User: What surface of the target does this binder cover?

Expert: It covers a mostly helical face of an ABM domain-containing protein from Mycoplasmopsis, where leucines and small polar residues lie among lysines and glutamates. The structures and binding effects discussed here all come from computer modelling rather than measurement.

User: These are the sequences, the binder being an 83-residue minibinder.

Target: MIYAIFRKVKIKLESKSIFEKTVSLWIDEVKKEEYNLSFDGYWVNDNTFIFMERWSTLEKYKKFAKKEEVILQWKSLAKYFSEEIKTYEGNTIC

Starting binder: SAAFYKALKDALDIQLAILRFLYSMADKEDKKELTKGMREQLDFMDEFEEEAAKGETEEIERKAVTFISKMTPFISYIAKKQQ

Predicted complex (target, then binder):
């Protein structure tokens, strides 16, 4: 079953410009992975951003997500977050 | 001073952004080296923030100057390989 991840974050006011200019670097890098089906990001208001990922399976996602380079890439992006509001993860049923 | 601390923090933020940019352009071998560099960068930035929270900025500011200087030739080396 396809595995979906939604991450909702708030972006620091002072970092919004650099975040917006550079977030696609990470998104585009992840989209090179064979088992990544989609990765999108969008603003839901002035400072709240959602990452949406779809992976072929939970196991393929977990194998990718535990790599040190992946953890470090997310840590680097997290320097721009004022808050990590919610993450929803799950297998799709349809 | 507060101004110098801010300048060092901004320099560390810029260095991180450069490392992220170089990673996106790098081949697999350079990505391995950049991962090591990014680990060092993020570890130092954590230390920098942690020590500043304790109010002991003079020593960490000196360490930051040294760290930034160390990372400059590494960044230059990787950037040249990507020409």
């Amino acid at each position: 079953m396809i595995y979906a991840i939604f991450r909702k974050v708030k972006i620091k006011l002072e970092s919004k410009s650099i975040f917006e200019k550079t977030v696609s670097l990470w998104i585009d890098e992840v989209k090179k992975e064979e088992y990544n089906l989609s990765f999108d990001g969008y603003w839901v208001n002035d400072n709240t951003f959602i990452f949406m990922e779809r992976w072929s399976t939970l196991e393929k996602y977990k194998k990718f997500a535990k790599k040190e380079e992946v953890i470090l890439q997310w840590k680097s992006l997290a320097k721009y977050f004022s808050e990590e509001i919610k993450t929803y993860e799950g297998n799709t049923i349809c | 001073s507060a101004a110098f601390y801010k300048a060092l923090k901004d320099a560390l933020d810029i260095q991180l952004a450069i490392l992220r940019f170089l990673y996106s352009m790098a081949d697999k071998e350079d990505k391995k080296e950049l991962t090591k560099g990014m680990r060092e960068q993020l570890d130092f930035m954590d230390e920098f923030e942690e020590e500043a929270a304790k109010g002991e900025t003079e020593e960490i500011e000196r360490k930051a100057v040294t760290f930034i200087s160390k990372m400059t030739p590494f960044i230059s080396y990787i950037a040249k390989k990507q020409q």

Each mutant is made from the current lead and compared with it, beginning with the starting binder. Binder I14, in helix 1, has no steady contact with the target. Is I14->Q favourable or unfavourable for binding?

Expert: Unfavourable, by prediction, so it is dropped. The glutamine makes no steady contact either, and the interface offers no explanation.

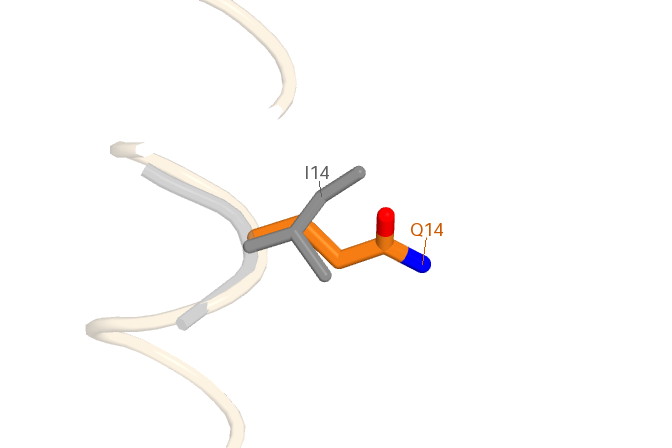
I14->Q, with no target residue close enough to draw; close-ups show old side chains in gray, new ones in orange and target residues in blue. These views use one predicted model apiece and draw its polar contacts as dashes; the text follows the consensus of the predictions, so the two can differ.

User: Binder A17 in helix 1 grazes target Y80, and L42 in helix 2 rests against target L72, K75, S76 and K79. How does A17->R + L42->G fare?

Expert: It fares far worse in the prediction, with no reliable placement on the target. Glycine removes a broadly packed side chain and arginine adds bulk near Y80; either could be responsible.

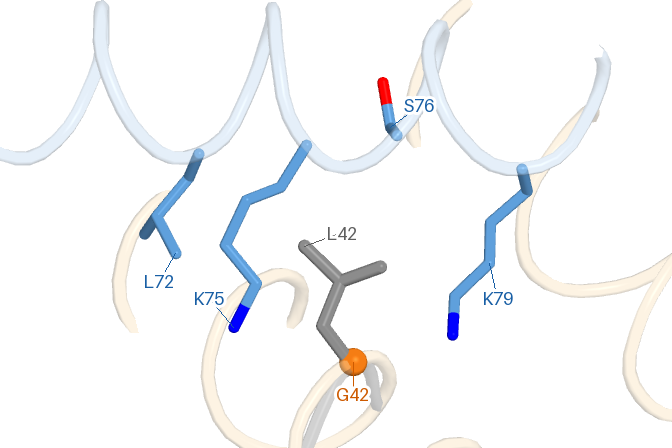
L42->G, with the mutant laid onto the earlier design's pose, beside target L72, K75, S76 and K79.

User: Binder F21, in helix 1, only brushes target L25. Does F21->I make the binder less effective?

Expert: No, it is predicted to be more effective, and this mutant becomes the current lead. Isoleucine packs against L25, suggesting that a compact, branched side chain fits that leucine better than a flat ring does.

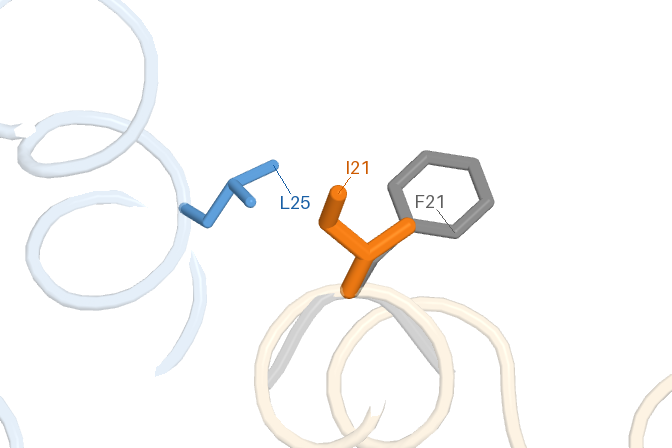
F21->I beside target L25.

User: Binder T35, in helix 2, lies against target E69. What would you expect T35->L to do to binding?

Expert: Probably weaken it, so the lead stays. Leucine touches both E69 and L72, but binder Y23 shifts from target E29 and Q73 to E69, and binder K31 loses its salt bridge to target E29. That rearrangement may cost more than the added packing returns.

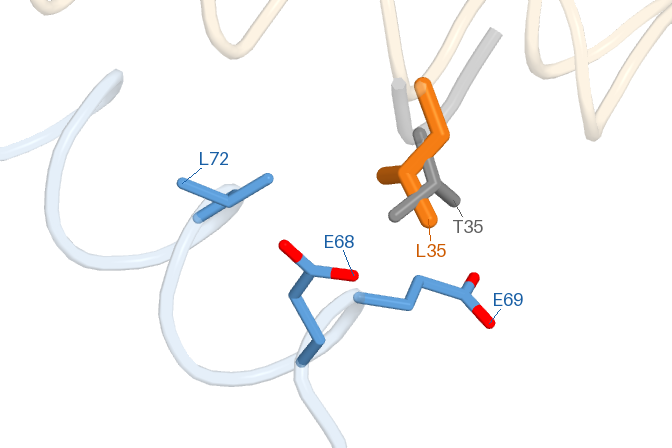
T35->L near target E68, E69 and L72.

User: Binder R20, in helix 1, hydrogen-bonds to target T22, S76 and Y80 and packs against S76 and L77. T35 still meets target E69. Is R20->H + T35->K a gain-of-binding mutant?

Expert: No, a large loss is predicted, and both edits are dropped. Histidine hydrogen-bonds to target Q73 and S76, and lysine forms salt bridges with target E68 and E69. Binder Y23 and M38 lose their packing on target E29 and Q73, respectively. The blame cannot be divided, but new polar contacts evidently do not guarantee improvement.

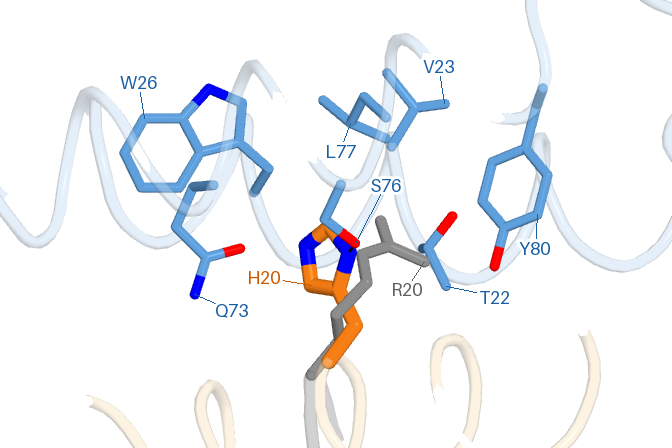
R20->H among target residues including T22, Q73, S76 and L77.

User: In binder helix 2, D43 just reaches target K75, and E49 forms a salt bridge with target K79. Does D43->E + E49->N compromise binding?

Expert: Yes, it is predicted to, and the lead is unchanged. E43 has no steady partner, and the shorter, uncharged N49 hardly reaches K79. The lost salt bridge is a plausible cause, though neither edit is isolated.

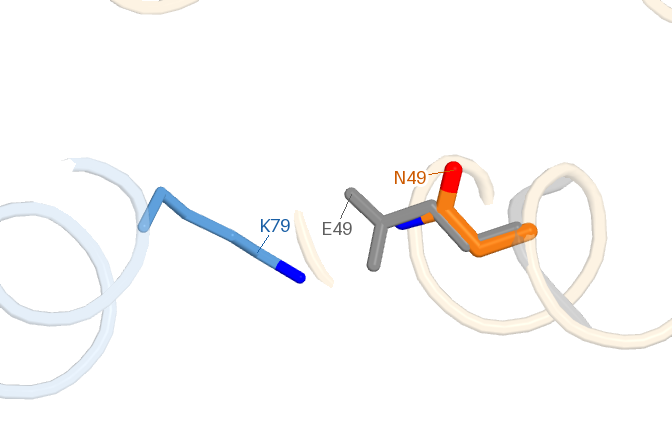
E49->N beside target K79.

User: Binder R20 still has its hydrogen bonds to target T22, S76 and Y80. Is R20->M favourable or unfavourable?

Expert: It is predicted to be favourable and joins I21 in the current lead. Methionine gives up the hydrogen bonds and packs against T22, S76 and L77. Partly burying a charge is costly, so a flexible, nonpolar side chain may suit this spot beside a leucine better.

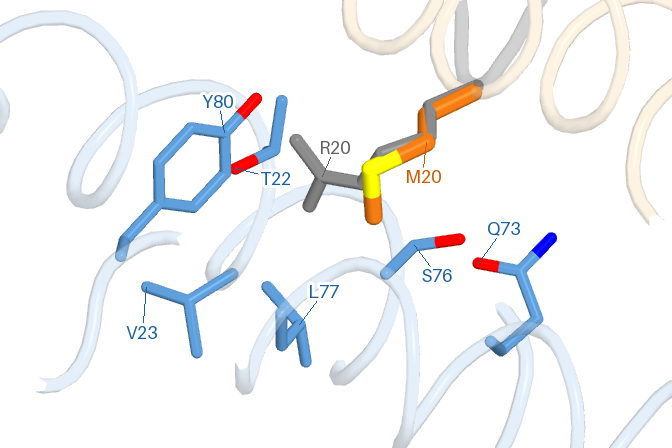
R20->M among target residues including T22, S76, L77 and Y80.

User: Binder S69, in helix 3, has no lasting target contact. How does S69->A fare?

Expert: About equally in the model, so it is not adopted. Alanine also stays clear of the target. A backbone hydrogen bond appears between binder D13 and target Y80, without evident benefit.

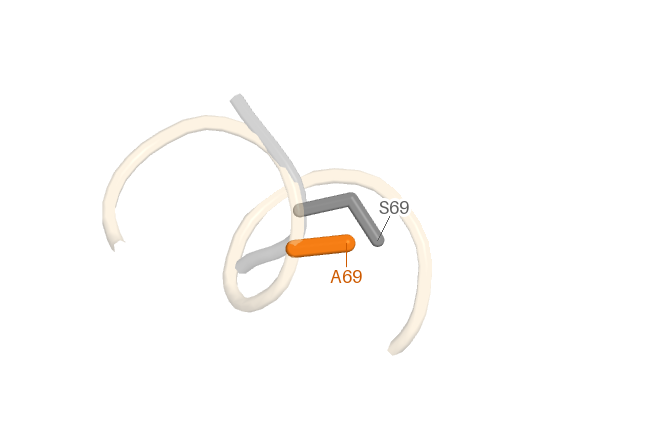
S69->A, with no target residue near enough to draw.

User: Binder L42 lies against target L72, K75 and K79, while D46, a turn along helix 2, forms salt bridges with those lysines. Does L42->Q + D46->W make the binder less effective?

Expert: Yes, far less effective by prediction, and both are discarded. Glutamine touches K75 and hydrogen-bonds to target S76 but leaves L72 and K79, while tryptophan finds no steady partner. Nonpolar packing and charge pairing are lost together, and both may matter.

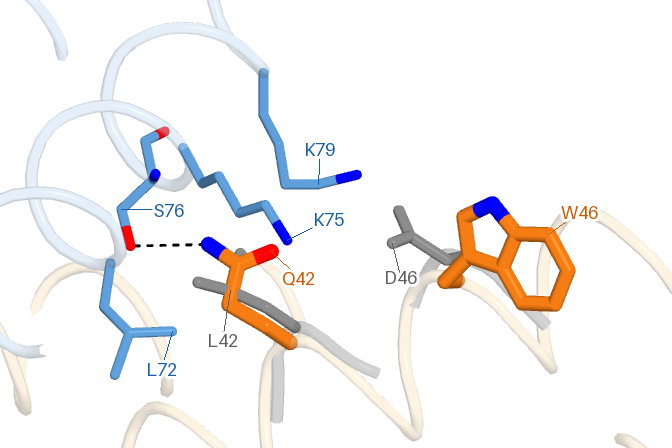
L42->Q + D46->W near target L72, K75, S76 and K79.

User: Binder L16, in helix 1, packs against target S76 and K79, and D46 pairs with target K75 and K79. What should L16->Y + D46->Q do to binding?

Expert: Probably weaken it greatly, so the lead stands. Tyrosine keeps only S76, and glutamine loses the salt bridges. Binder M20 also moves from target S76 and L77 toward L25 and W26. The larger ring may displace helix 1, though the missing charge could contribute too.

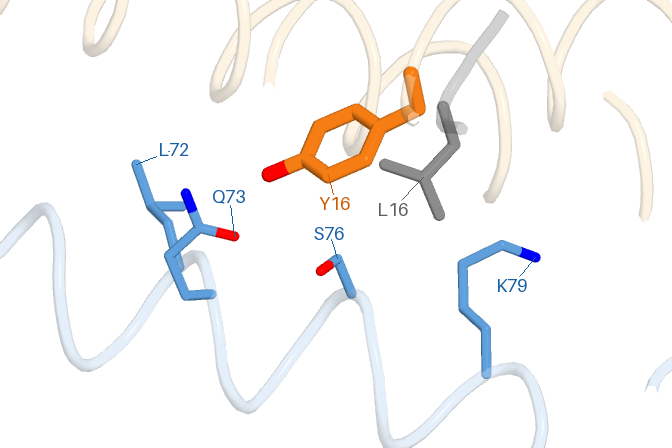
L16->Y near target L72, Q73, S76 and K79.

User: In binder helix 2, K31 forms a salt bridge with target E29, and M45 leans on target K79. Is K31->R + M45->E a gain-of-binding mutant?

Expert: No, it is predicted to lose binding and is not kept. Arginine retains the E29 bridge but sits near the like charge of target K32. Glutamate scarcely touches K79, despite their opposite charges. Repulsion or lost packing could each explain the result.

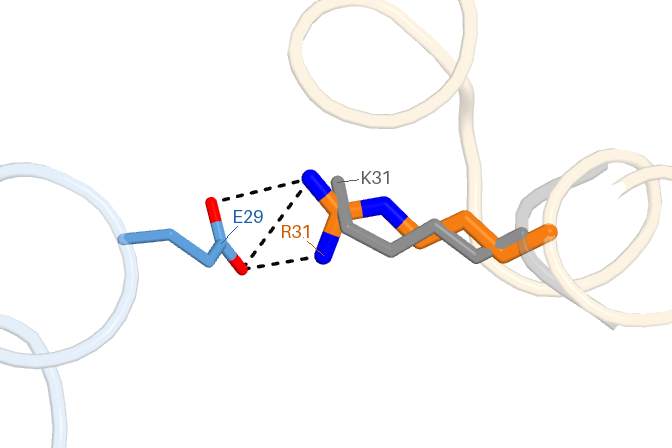
K31->R beside target E29.

User: Binder Y23, in helix 1, now only skims target E29, E69 and Q73. Does Y23->L compromise binding?

Expert: Yes, according to the prediction, so tyrosine stays. Leucine packs against Q73, but binder M38 loses that partner and binder M20 shifts away from target S76. The ring may help position its neighbours even when its own contacts are light.

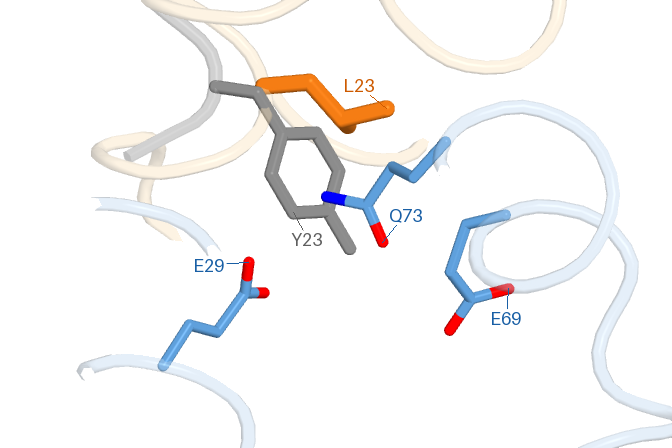
Y23->L near target E29, E69 and Q73.

User: Binder S24 in helix 1 touches target L25, and M38 in helix 2 touches target Q73. Is S24->A + M38->I favourable or unfavourable?

Expert: Favourable in the model, and both edits enter the current lead. Alanine keeps the L25 contact, while isoleucine only grazes target L72, Q73 and S76. Binder D13 and A17 gain backbone hydrogen bonds to target Y80, and binder Y23 settles against Q73. Alanine favours helices and suits a nonpolar neighbour, and the shorter isoleucine may allow closer seating, but the credit belongs to the pair.

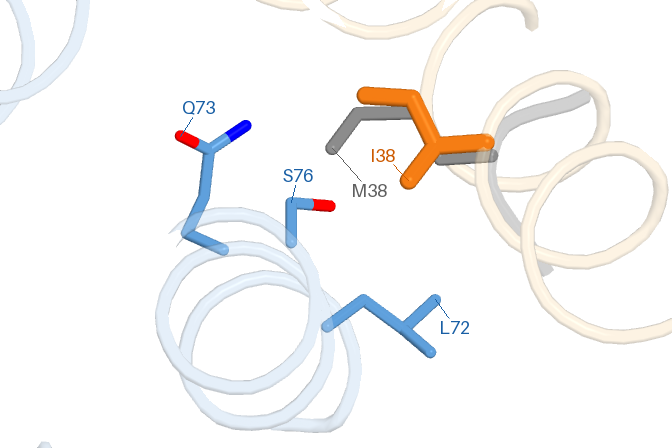
M38->I near target L72, Q73 and S76.

User: In this lead, binder L42 contacts target L72, K75, S76 and K79. How does L42->P fare?

Expert: Far worse, by prediction, so it is dropped. Proline keeps the lysines but loses L72 and S76, and it probably distorts helix 2 because it lacks a backbone NH. New salt bridges from binder D43 and E49 to target K75 and K12 do not compensate.

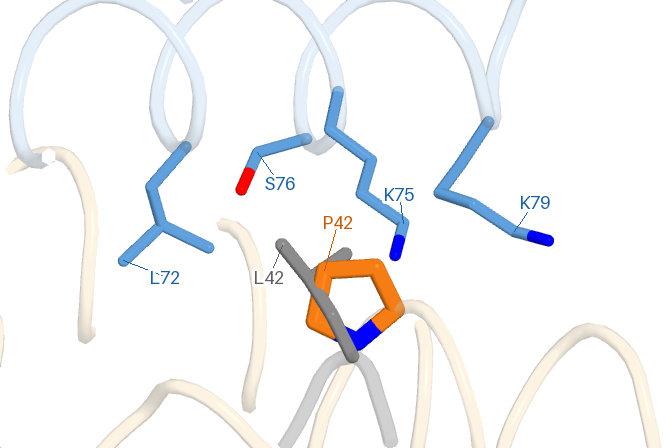
L42->P beside target L72, K75, S76 and K79.

User: Binder E40, in helix 2, has no steady target partner. Does E40->K make the binder less effective?

Expert: No, it is predicted to be about equally effective, and the lead keeps E40. Lysine finds no partner either, which probably explains why the charge reversal is tolerated.

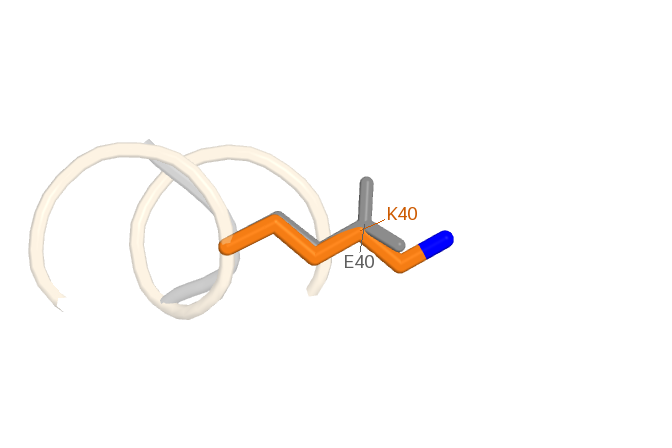
E40->K, with no target residue close enough to show.

User: Binder Y23 now rests on target Q73. What would you expect from Y23->F?

Expert: Probably no real change in binding, so the lead stays. Phenylalanine packs against target E69 and Q73. Together with the leucine result, this suggests that the aromatic ring matters and the hydroxyl is dispensable.

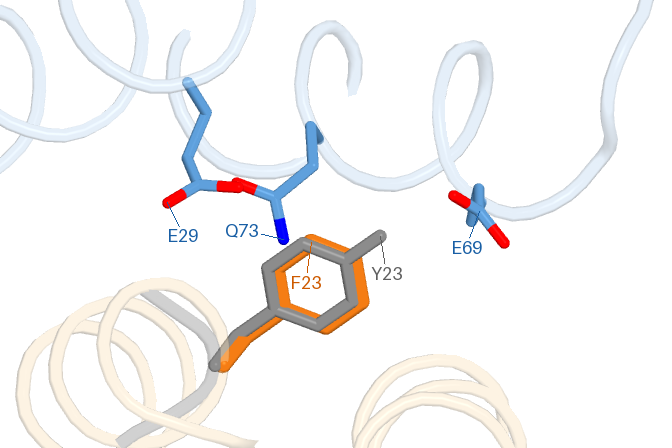
Y23->F near target E29, E69 and Q73.

User: Binder L42 still sits against target L72, K75, S76 and K79. Is L42->M a gain-of-binding mutant?

Expert: No, the model predicts a large loss, and leucine stays. Methionine keeps K75, S76 and K79 but misses L72, as glutamine and proline do. Being nonpolar seems insufficient here; leucine's branched shape may be what lets it meet L72.

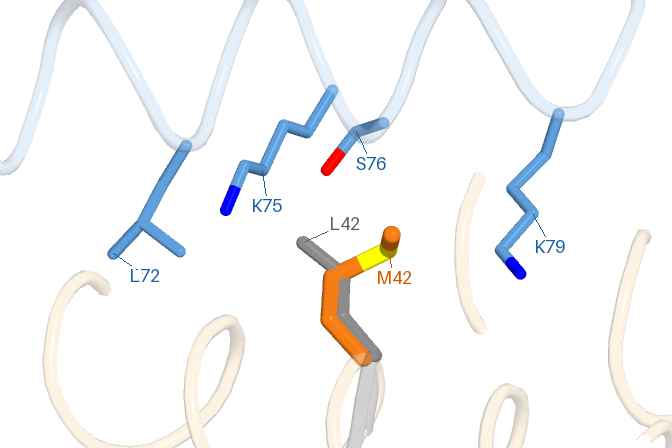
L42->M beside target L72, K75, S76 and K79.

User: Binder L16 sits against target S76 and K79. Does L16->R compromise binding?

Expert: Yes, severely in the prediction, so it is discarded. The model cannot place this mutant with confidence, leaving no contacts to interpret. A long, positive side chain may be both crowded and repelled beside K79.

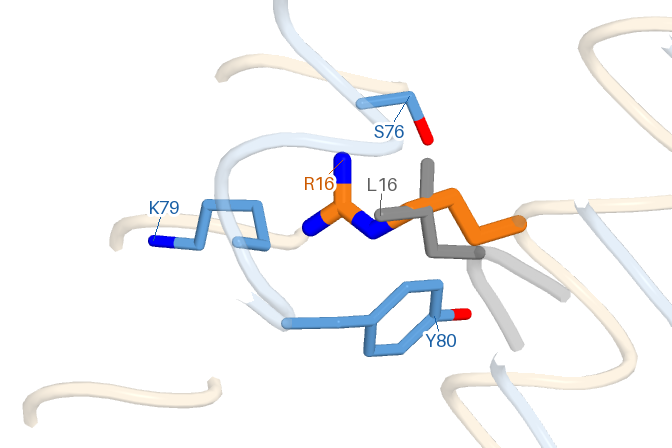
L16->R near target S76, K79 and Y80.

User: With binder L16 still on target S76 and K79, is L16->F favourable or unfavourable?

Expert: Strongly unfavourable, by prediction, and leucine is retained. Phenylalanine keeps both contacts and adds target Y80, but binder D13 and A17 lose their backbone hydrogen bonds to Y80. Extra bulk may push helix 1 out of position, which would also fit the tyrosine and arginine mutants.

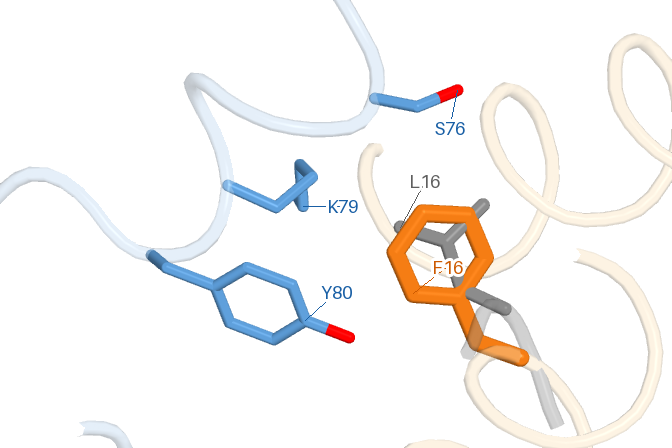
L16->F beside target S76, K79 and Y80.

User: Which design is best overall?

Expert: The one carrying R20->M + F21->I + S24->A + M38->I. Its predicted binding is far better than that of the starting binder, and its interface is modelled with confidence.

Final binder: SAAFYKALKDALDIQLAILMILYAMADKEDKKELTKGIREQLDFMDEFEEEAAKGETEEIERKAVTFISKMTPFISYIAKKQQ

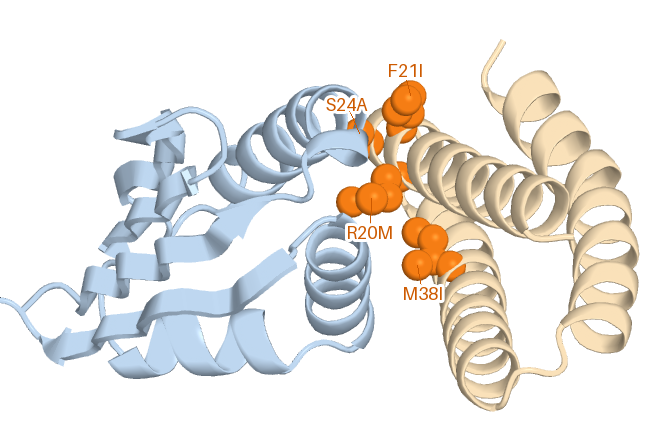
The whole final complex, with the target in pale blue, the binder in pale orange and side chains that differ from the start as orange spheres.

User: What does this target want from a binder?

Expert: The predictions favour a closely fitted nonpolar centre on binder helices 1 and 2. They favour leucine at binder position 16, against target S76 and K79, and at 42, against target L72, K75, S76 and K79. Methionine suits position 20, over target T22, S76 and L77, and isoleucine suits 21, against target K21 and L25. Position 23 prefers an aromatic ring by target Q73, and binder A24 and I38 are favoured as a pair.

Around that centre, the best design pairs binder K31 with target E29, binder R39 with target E68, and binder D46 and E49 with target K79, where binder M45 also packs. These look worth keeping, although none is changed on its own.

The predictions argue against bulkier or positive side chains at binder position 16, even the mild swap to methionine at 42, and leucine at 23 or 35. Distance from the target does not make an edit safe either: the changes at binder positions 40 and 69 look neutral, but glutamine at 14 does not. Above all, they disfavour adding a contact at the cost of the neighbouring fit.